Q: What is the target, and where is the site?

A: It is a DUF971 domain-containing protein from the Terrabacteria group. The site lies mostly on strands, where hydrophobic side chains sit among charged ones.

Q: The target sequence is MKGSSRPVAFDARDRTTAVDLRRVGDKALEVDWKDGSTSVIGLWLIRVSCGCAVCCNELTGEPLLDPDTVPLDIRANRIAPVGNYAITFEWSDGHDTGIYPWELIRELAD

The starting binder, a nanobody, is QVQLQESGGGLVQAGGSLRLSCAASGSISGAWAIGWYRQAPGKEREFVAGINIFGKTNYADSVKGRFTISRDNAKNTVYLQMNSLKPEDTAVYYCAVDLYWSFGGGTYEPSAMDYWGQGTQVTVSS

How should I read the results?

A: All structures and binding changes are computed by a model that assesses predicted interfaces; none is measured. Numbering is sequential along each chain, with no antibody scheme. Replaced residues are the binder's, and the partners they touch are the target's.

Q: The first trial is G104R, in CDR3, where Gly104 grazes Arg23. Is the prediction a stronger binder, a weaker one, or no change?

A: Stronger, so it is kept. Arg104 finds no steady partner, but binder Ser102 gains a backbone hydrogen bond to Arg23, suggesting an indirect effect on the loop.

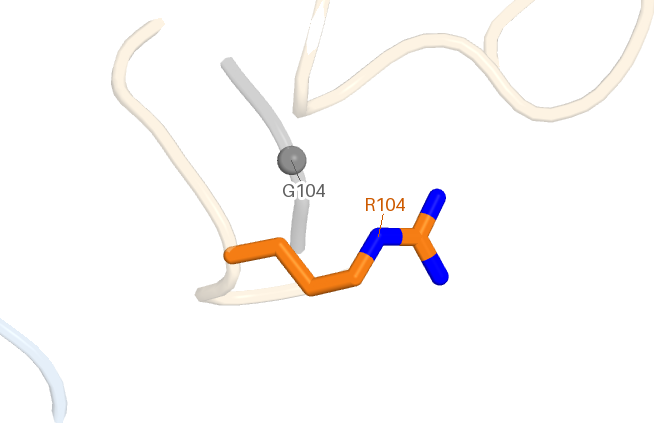
G104R, with no target residue near enough to draw; close-ups show old side chains gray, new ones orange and target residues blue. Each close-up shows one of several predicted models, with close polar atoms joined by dashes; the text goes by what most predictions agree on, which may be fewer bonds.

Q: In CDR1, Gly30 brushes Pro81. Does G30N raise, lower or preserve predicted binding?

A: It raises it and is carried forward. Asn30 packs against Pro81, probably supplying surface that glycine lacks.

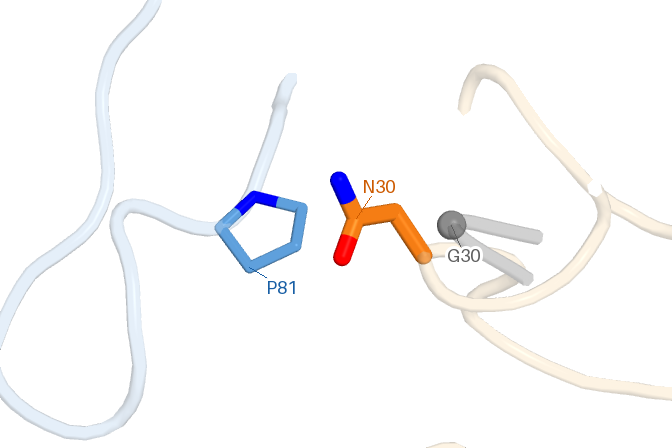
G30N beside target Pro81.

Q: Next come K56R, D98E and Y100P. Lys56 in CDR2 salt-bridges Asp20, Asp98 salt-bridges Arg23, and Tyr100 touches Arg78 and shares a backbone hydrogen bond with Ile79. Does predicted binding exceed, retain or fall short of the best design so far?

A: It exceeds it, and all three stay. The pose shifts: Arg56 bridges both Asp20 and target Asp32, Glu98 has no steady contact, and Pro100 rests on Ala80 and Pro81. Arginine's broad charged group may suit the paired acids, but no replacement can be credited alone.

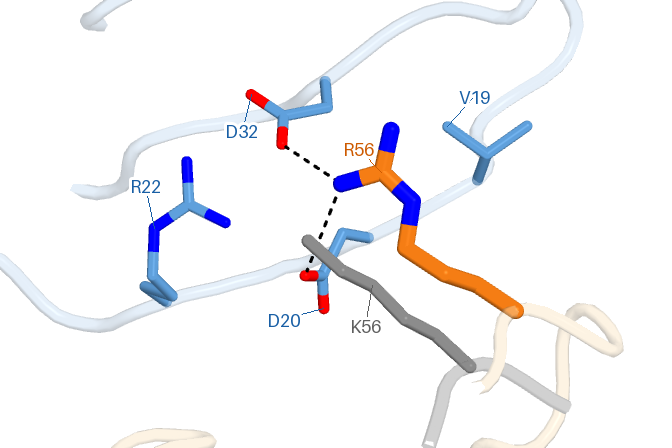
K56R with target Val19, Asp20, Arg22 and Asp32.

Q: Take N58Y, G105P and A112D. Asn58 and Ala112 have no steady partners, while Gly105 hydrogen-bonds to Arg23, backbone to backbone. Is binding expected to get better or worse?

A: Much worse. Tyr58 bonds to Asp20 and Asp112 finds nothing. Pro105, lacking an amide hydrogen, loses the backbone bond, and binder Phe103 leaves Leu21 and Arg22. The blame cannot be apportioned.

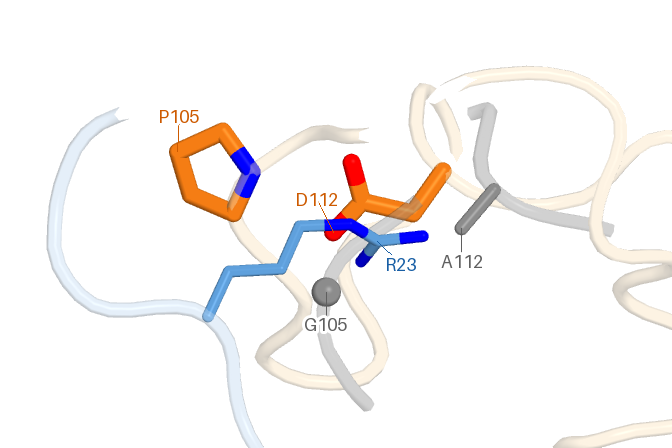
G105P and A112D with target Arg23.

Q: Consider F103R. Phe103 packs against Leu21, Arg22, Arg23 and Ile79, and its backbone bonds to Arg23. What happens to predicted binding?

A: It drops sharply. Arg103 loses those contacts and sits near the like-charged Arg75, while binder Gly105 loses its backbone bond. In this design, the ring seems to hold the loop down.

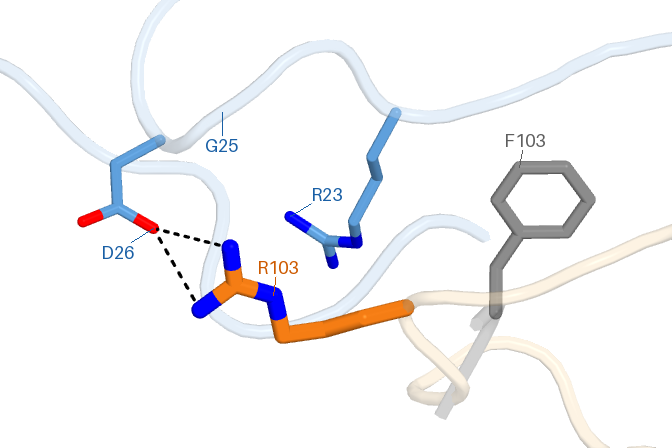
F103R with target Arg23, Gly25 and Asp26, the old binder laid onto the new pose.

Q: Now N52Q, W101R and F103H. Asn52 hydrogen-bonds to Asp20 and the Val19 backbone, Trp101 covers Arg78 to Ala80, Thr88 and Glu90, and Phe103 sits as before. Stronger, weaker or unchanged?

A: Far weaker in the prediction, with no reliable pose. Making two large aromatics more polar plausibly costs packing, though the effects cannot be separated.

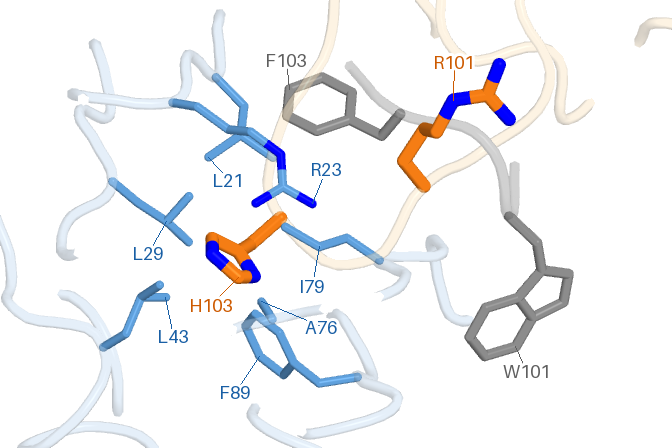
W101R and F103H, laid onto the earlier pose, with target residues including Leu21, Arg23 and Ile79.

Q: Asn58 has no steady partner. Does N58Y alone raise, lower or preserve predicted binding?

A: It lowers it. Tyr58 hydrogen-bonds to Asp20, but binder Arg56 loses its salt bridge there. In this setting, the two may compete for one carboxylate.

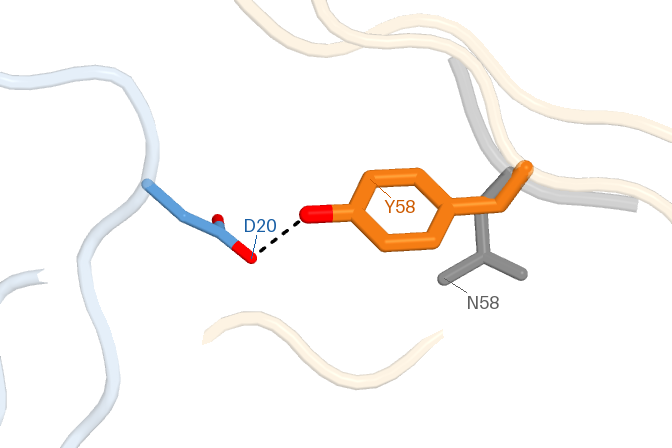
N58Y with target Asp20.

Q: G105R replaces the glycine that bonds to the Arg23 backbone. How does it compare with the best design so far?

A: Its predicted binding falls far short. Arg105 only skims Arg23, and binder Phe103 loses Leu21 and Arg22. A long, positive side chain may fit poorly beside these target arginines.

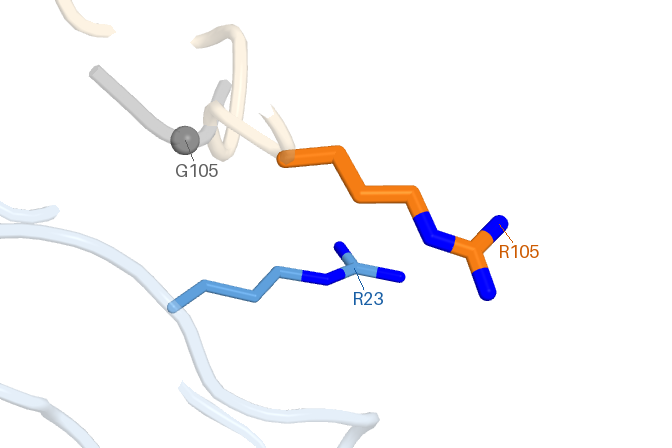
G105R with target Arg23.

Q: Take N30P, I53V, R56V and F103G. Asn30 now grazes Pro81, Ile53 packs against it, Arg56 bridges the two acids, and Phe103 reaches Leu21 and Ile79. Better or worse?

A: Much worse, the model predicts, and the binder's placement is uncertain. Removing both the bridging charge and the ring probably costs too much.

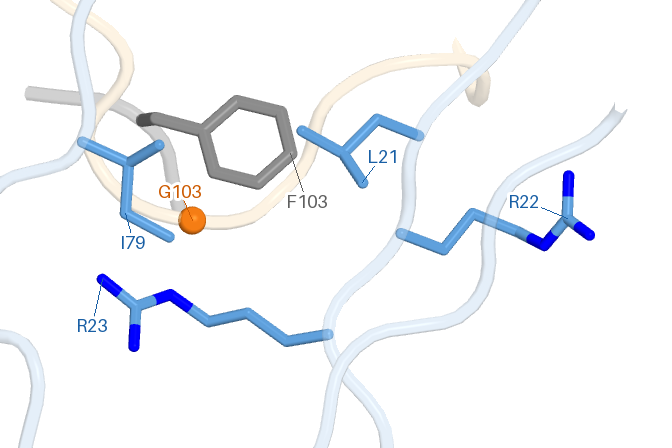
F103G with target Leu21, Arg22, Arg23 and Ile79.

Q: Consider N30G, E98D and P100R. Asn30 brushes Pro81, Glu98 has no steady partner, and Pro100 lies on Ala80 and Pro81. Does predicted binding rise, fall or hold?

A: It falls steeply, leaving no dependable pose. Two replacements restore starting residues. Arginine may suit proline's nonpolar spot poorly, but it is not tested alone.

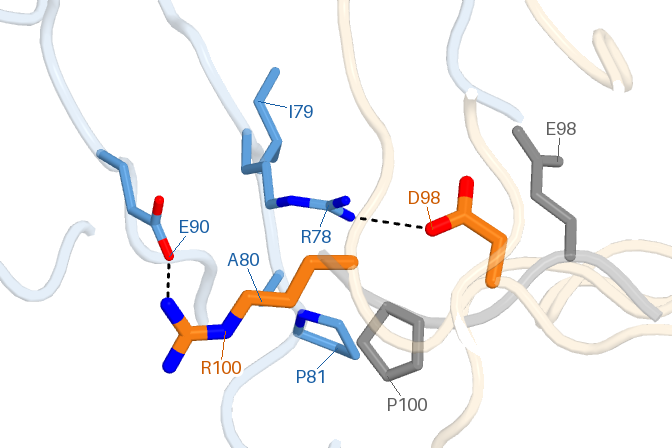
P100R and E98D with target Arg78 to Pro81 and Glu90.

Q: Next are N30R, N52Q and G105N, at residues touching Pro81, Val19 and Asp20, and Arg23, respectively. Stronger, weaker or unchanged?

A: Predicted to be far weaker, with no trustworthy pose to explain why. Glutamine might be too long for Asn52's hydrogen bonds, but that is conjecture.

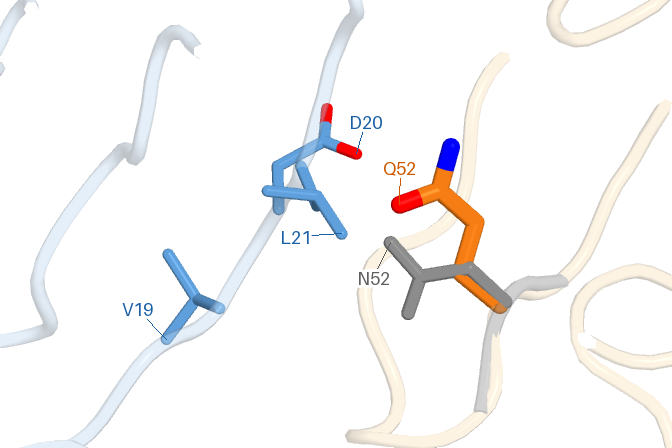
N52Q, laid onto the earlier pose, with target Val19, Asp20 and Leu21.

Q: Binder Trp32 packs against Leu21, Ile79, Ala80 and Pro81, and hydrogen-bonds to the Ile79 backbone. Does W32Y raise, lower or preserve predicted binding?

A: It lowers it. Tyr32 bonds to Asp20 and the Leu21 backbone and still touches Leu21 and Pro81, but gives up Ile79 and Ala80. The larger indole apparently spans this hydrophobic patch better.

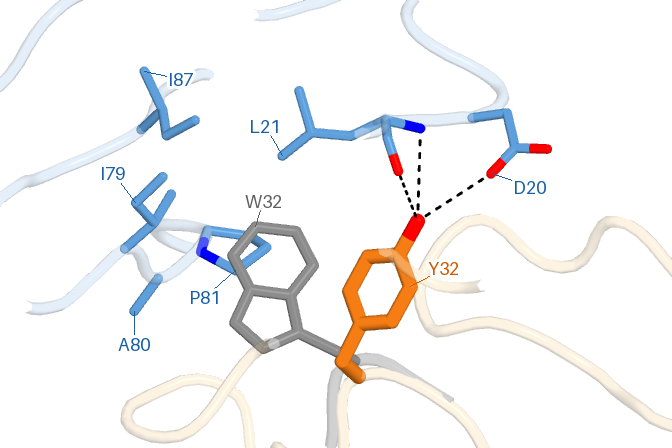
W32Y with target Asp20, Leu21, Ile79 to Pro81 and Ile87.

Q: In CDR2, Phe54 covers Ala18 to Leu21 and target Trp102. How does F54L compare with the best design so far?

A: It falls far short in predicted binding. Leu54 misses Leu21, and binder Phe103 and Gly105 lose their backbone bonds to Arg23. A broad ring here may help seat the whole binder.

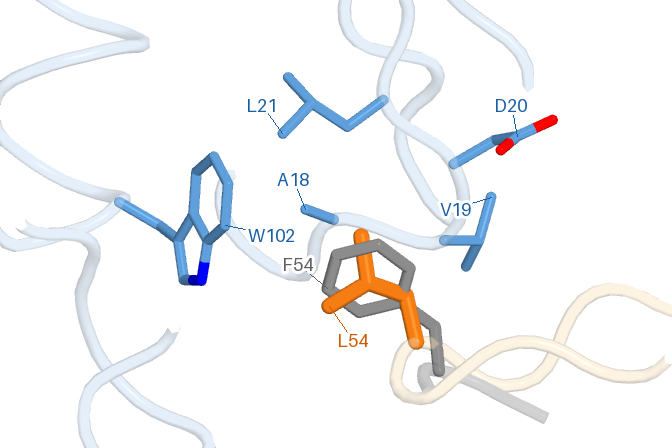
F54L with target Ala18 to Leu21 and Trp102.

Q: Take F103Y, G105A and G106N. Phe103 and Gly105 both bond to Arg23, and Gly106 grazes Leu21 and Arg22. Is binding expected to improve or worsen?

A: To worsen greatly. Asn106 packs against Arg22, but Tyr103 trades Leu21 and Arg22 for Ala76, and both bonds to Arg23 vanish. The added bulk may displace the loop.

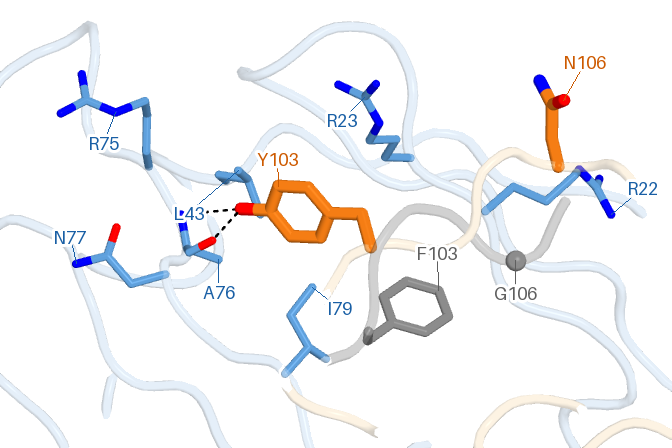
F103Y and G106N with target residues including Arg22, Arg23, Ala76 and Ile79.

Q: Consider W32Y, P100Y, R104G and G105P. Trp32 and Pro100 share Ala80 and Pro81, Arg104 skims Arg23, and Gly105 bonds to it. Does predicted binding rise, fall or hold?

A: It falls a long way, and the model cannot place the binder with confidence. W32Y is unfavorable alone and R104G undoes a gain, so both may contribute.

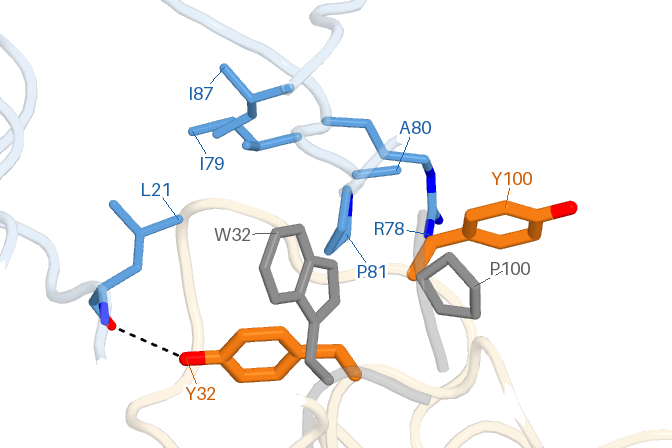
W32Y and P100Y with target Leu21, Arg78 to Pro81 and Ile87.

Q: Now F54M, P100L, F103N and G105H. Phe54 covers Ala18 to Leu21, Pro100 touches Ala80 and Pro81, and Phe103 and Gly105 hold Arg23. Stronger, weaker or unchanged?

A: Much weaker, by prediction. The pose moves: Met54 loses Val19 and target Trp102, Leu100 meets Arg78, and Asn103 hardly reaches Arg23, though His105 bonds to it. Binder Trp32 loses Ala80, Pro81 and its Ile79 bond, perhaps because two supporting rings are gone.

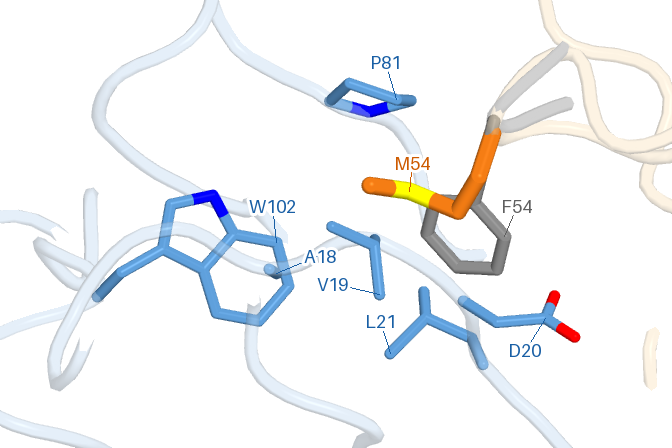
F54M with target Ala18 to Leu21, Pro81 and Trp102, the old binder laid onto the new pose.

Q: Next come R56K, P100I, R104H and G106L. Arg56 bridges both acids, Pro100 lies on Ala80 and Pro81, and Arg104 and Gly106 lightly touch the Leu21 to Arg23 stretch. Does predicted binding rise, fall or hold?

A: It falls sharply, in a shifted pose. Lys56 keeps Asp20 but loses target Asp32, Ile100 touches Arg78 and Ala80, His104 bonds to Arg23, and Leu106 grazes it. Binder Trp32 and Asn52 lose their bonds to the target backbone, which may outweigh the gains.

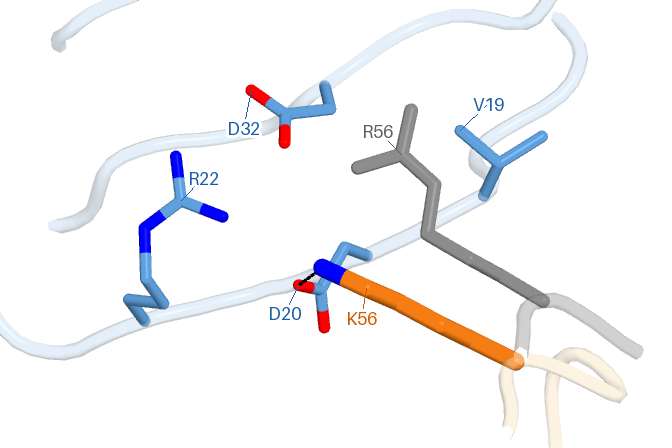
R56K with target Val19, Asp20, Arg22 and Asp32.

Q: Take F54W, N58Y, F103R and G105P. Phe54 covers Ala18 to Leu21 and target Trp102, Asn58 has no steady partner, and Phe103 and Gly105 bond to Arg23. How does this compare with the best design so far?

A: Its predicted binding exceeds it, and all four are kept. Trp54 retains the packing and adds a hydrogen bond to the Ala18 backbone. Tyr58 bonds to Asp20 while binder Arg56 keeps its bridges. Arg103 holds the backbone bond to Arg23, Pro105 packs against Ile79, and binder Ser102 pairs with the Ile79 backbone. N58Y and F103R are each unfavorable alone, so the replacements seem interdependent, and none earns sole credit.

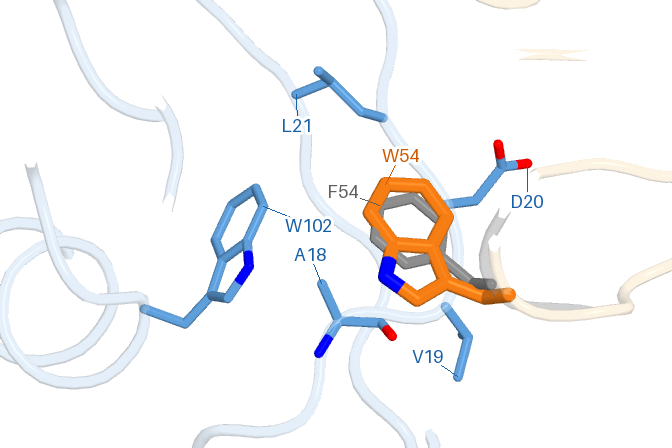
F54W with target Ala18 to Leu21 and Trp102.

Q: Which design is best overall?

A: That one, with a confidently modelled interface and predicted binding far above the start. It carries G30N, F54W, K56R, N58Y, D98E, Y100P, F103R, G104R and G105P.

Its sequence is QVQLQESGGGLVQAGGSLRLSCAASGSISNAWAIGWYRQAPGKEREFVAGINIWGRTYYADSVKGRFTISRDNAKNTVYLQMNSLKPEDTAVYYCAVELPWSRRPGTYEPSAMDYWGQGTQVTVSS

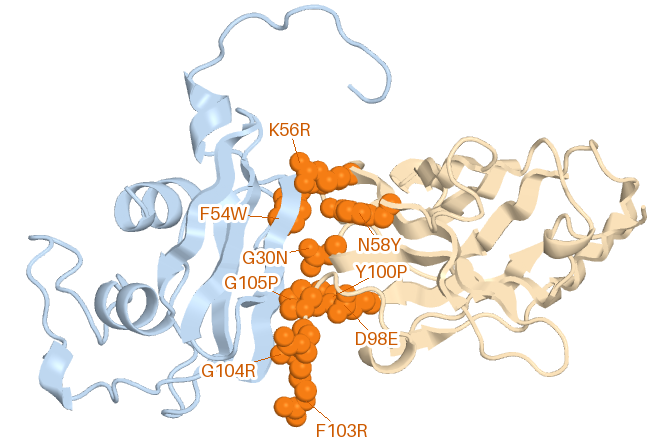
The final complex, target pale blue and binder pale orange, with side chains that differ from the start as orange spheres.

Q: What does this target want from a binder?

A: The predictions favor large aromatics over its strands: binder Trp32 on Leu21 and Ile79 to Pro81, Trp54 along Ala18 to Leu21, and Trp101 across Arg78 to Ala80 and Thr88 to Glu90. Around target Asp20, they favor hydrogen-bond donors and a positive charge, supplied by binder Asn52, Tyr58 and Arg56, which also reaches target Asp32. In CDR3, they favor backbone bonds to target Ile79 and Arg23, with compact prolines at binder positions 100 and 105 in the best combination.

They disfavor smaller side chains at binder positions 32 and 54, and lone swaps to Tyr58, Arg103 or Arg105. A new hydrogen bond is not enough if it costs existing packing or a salt bridge, and a replacement that the model penalizes alone may still fit once other positions change.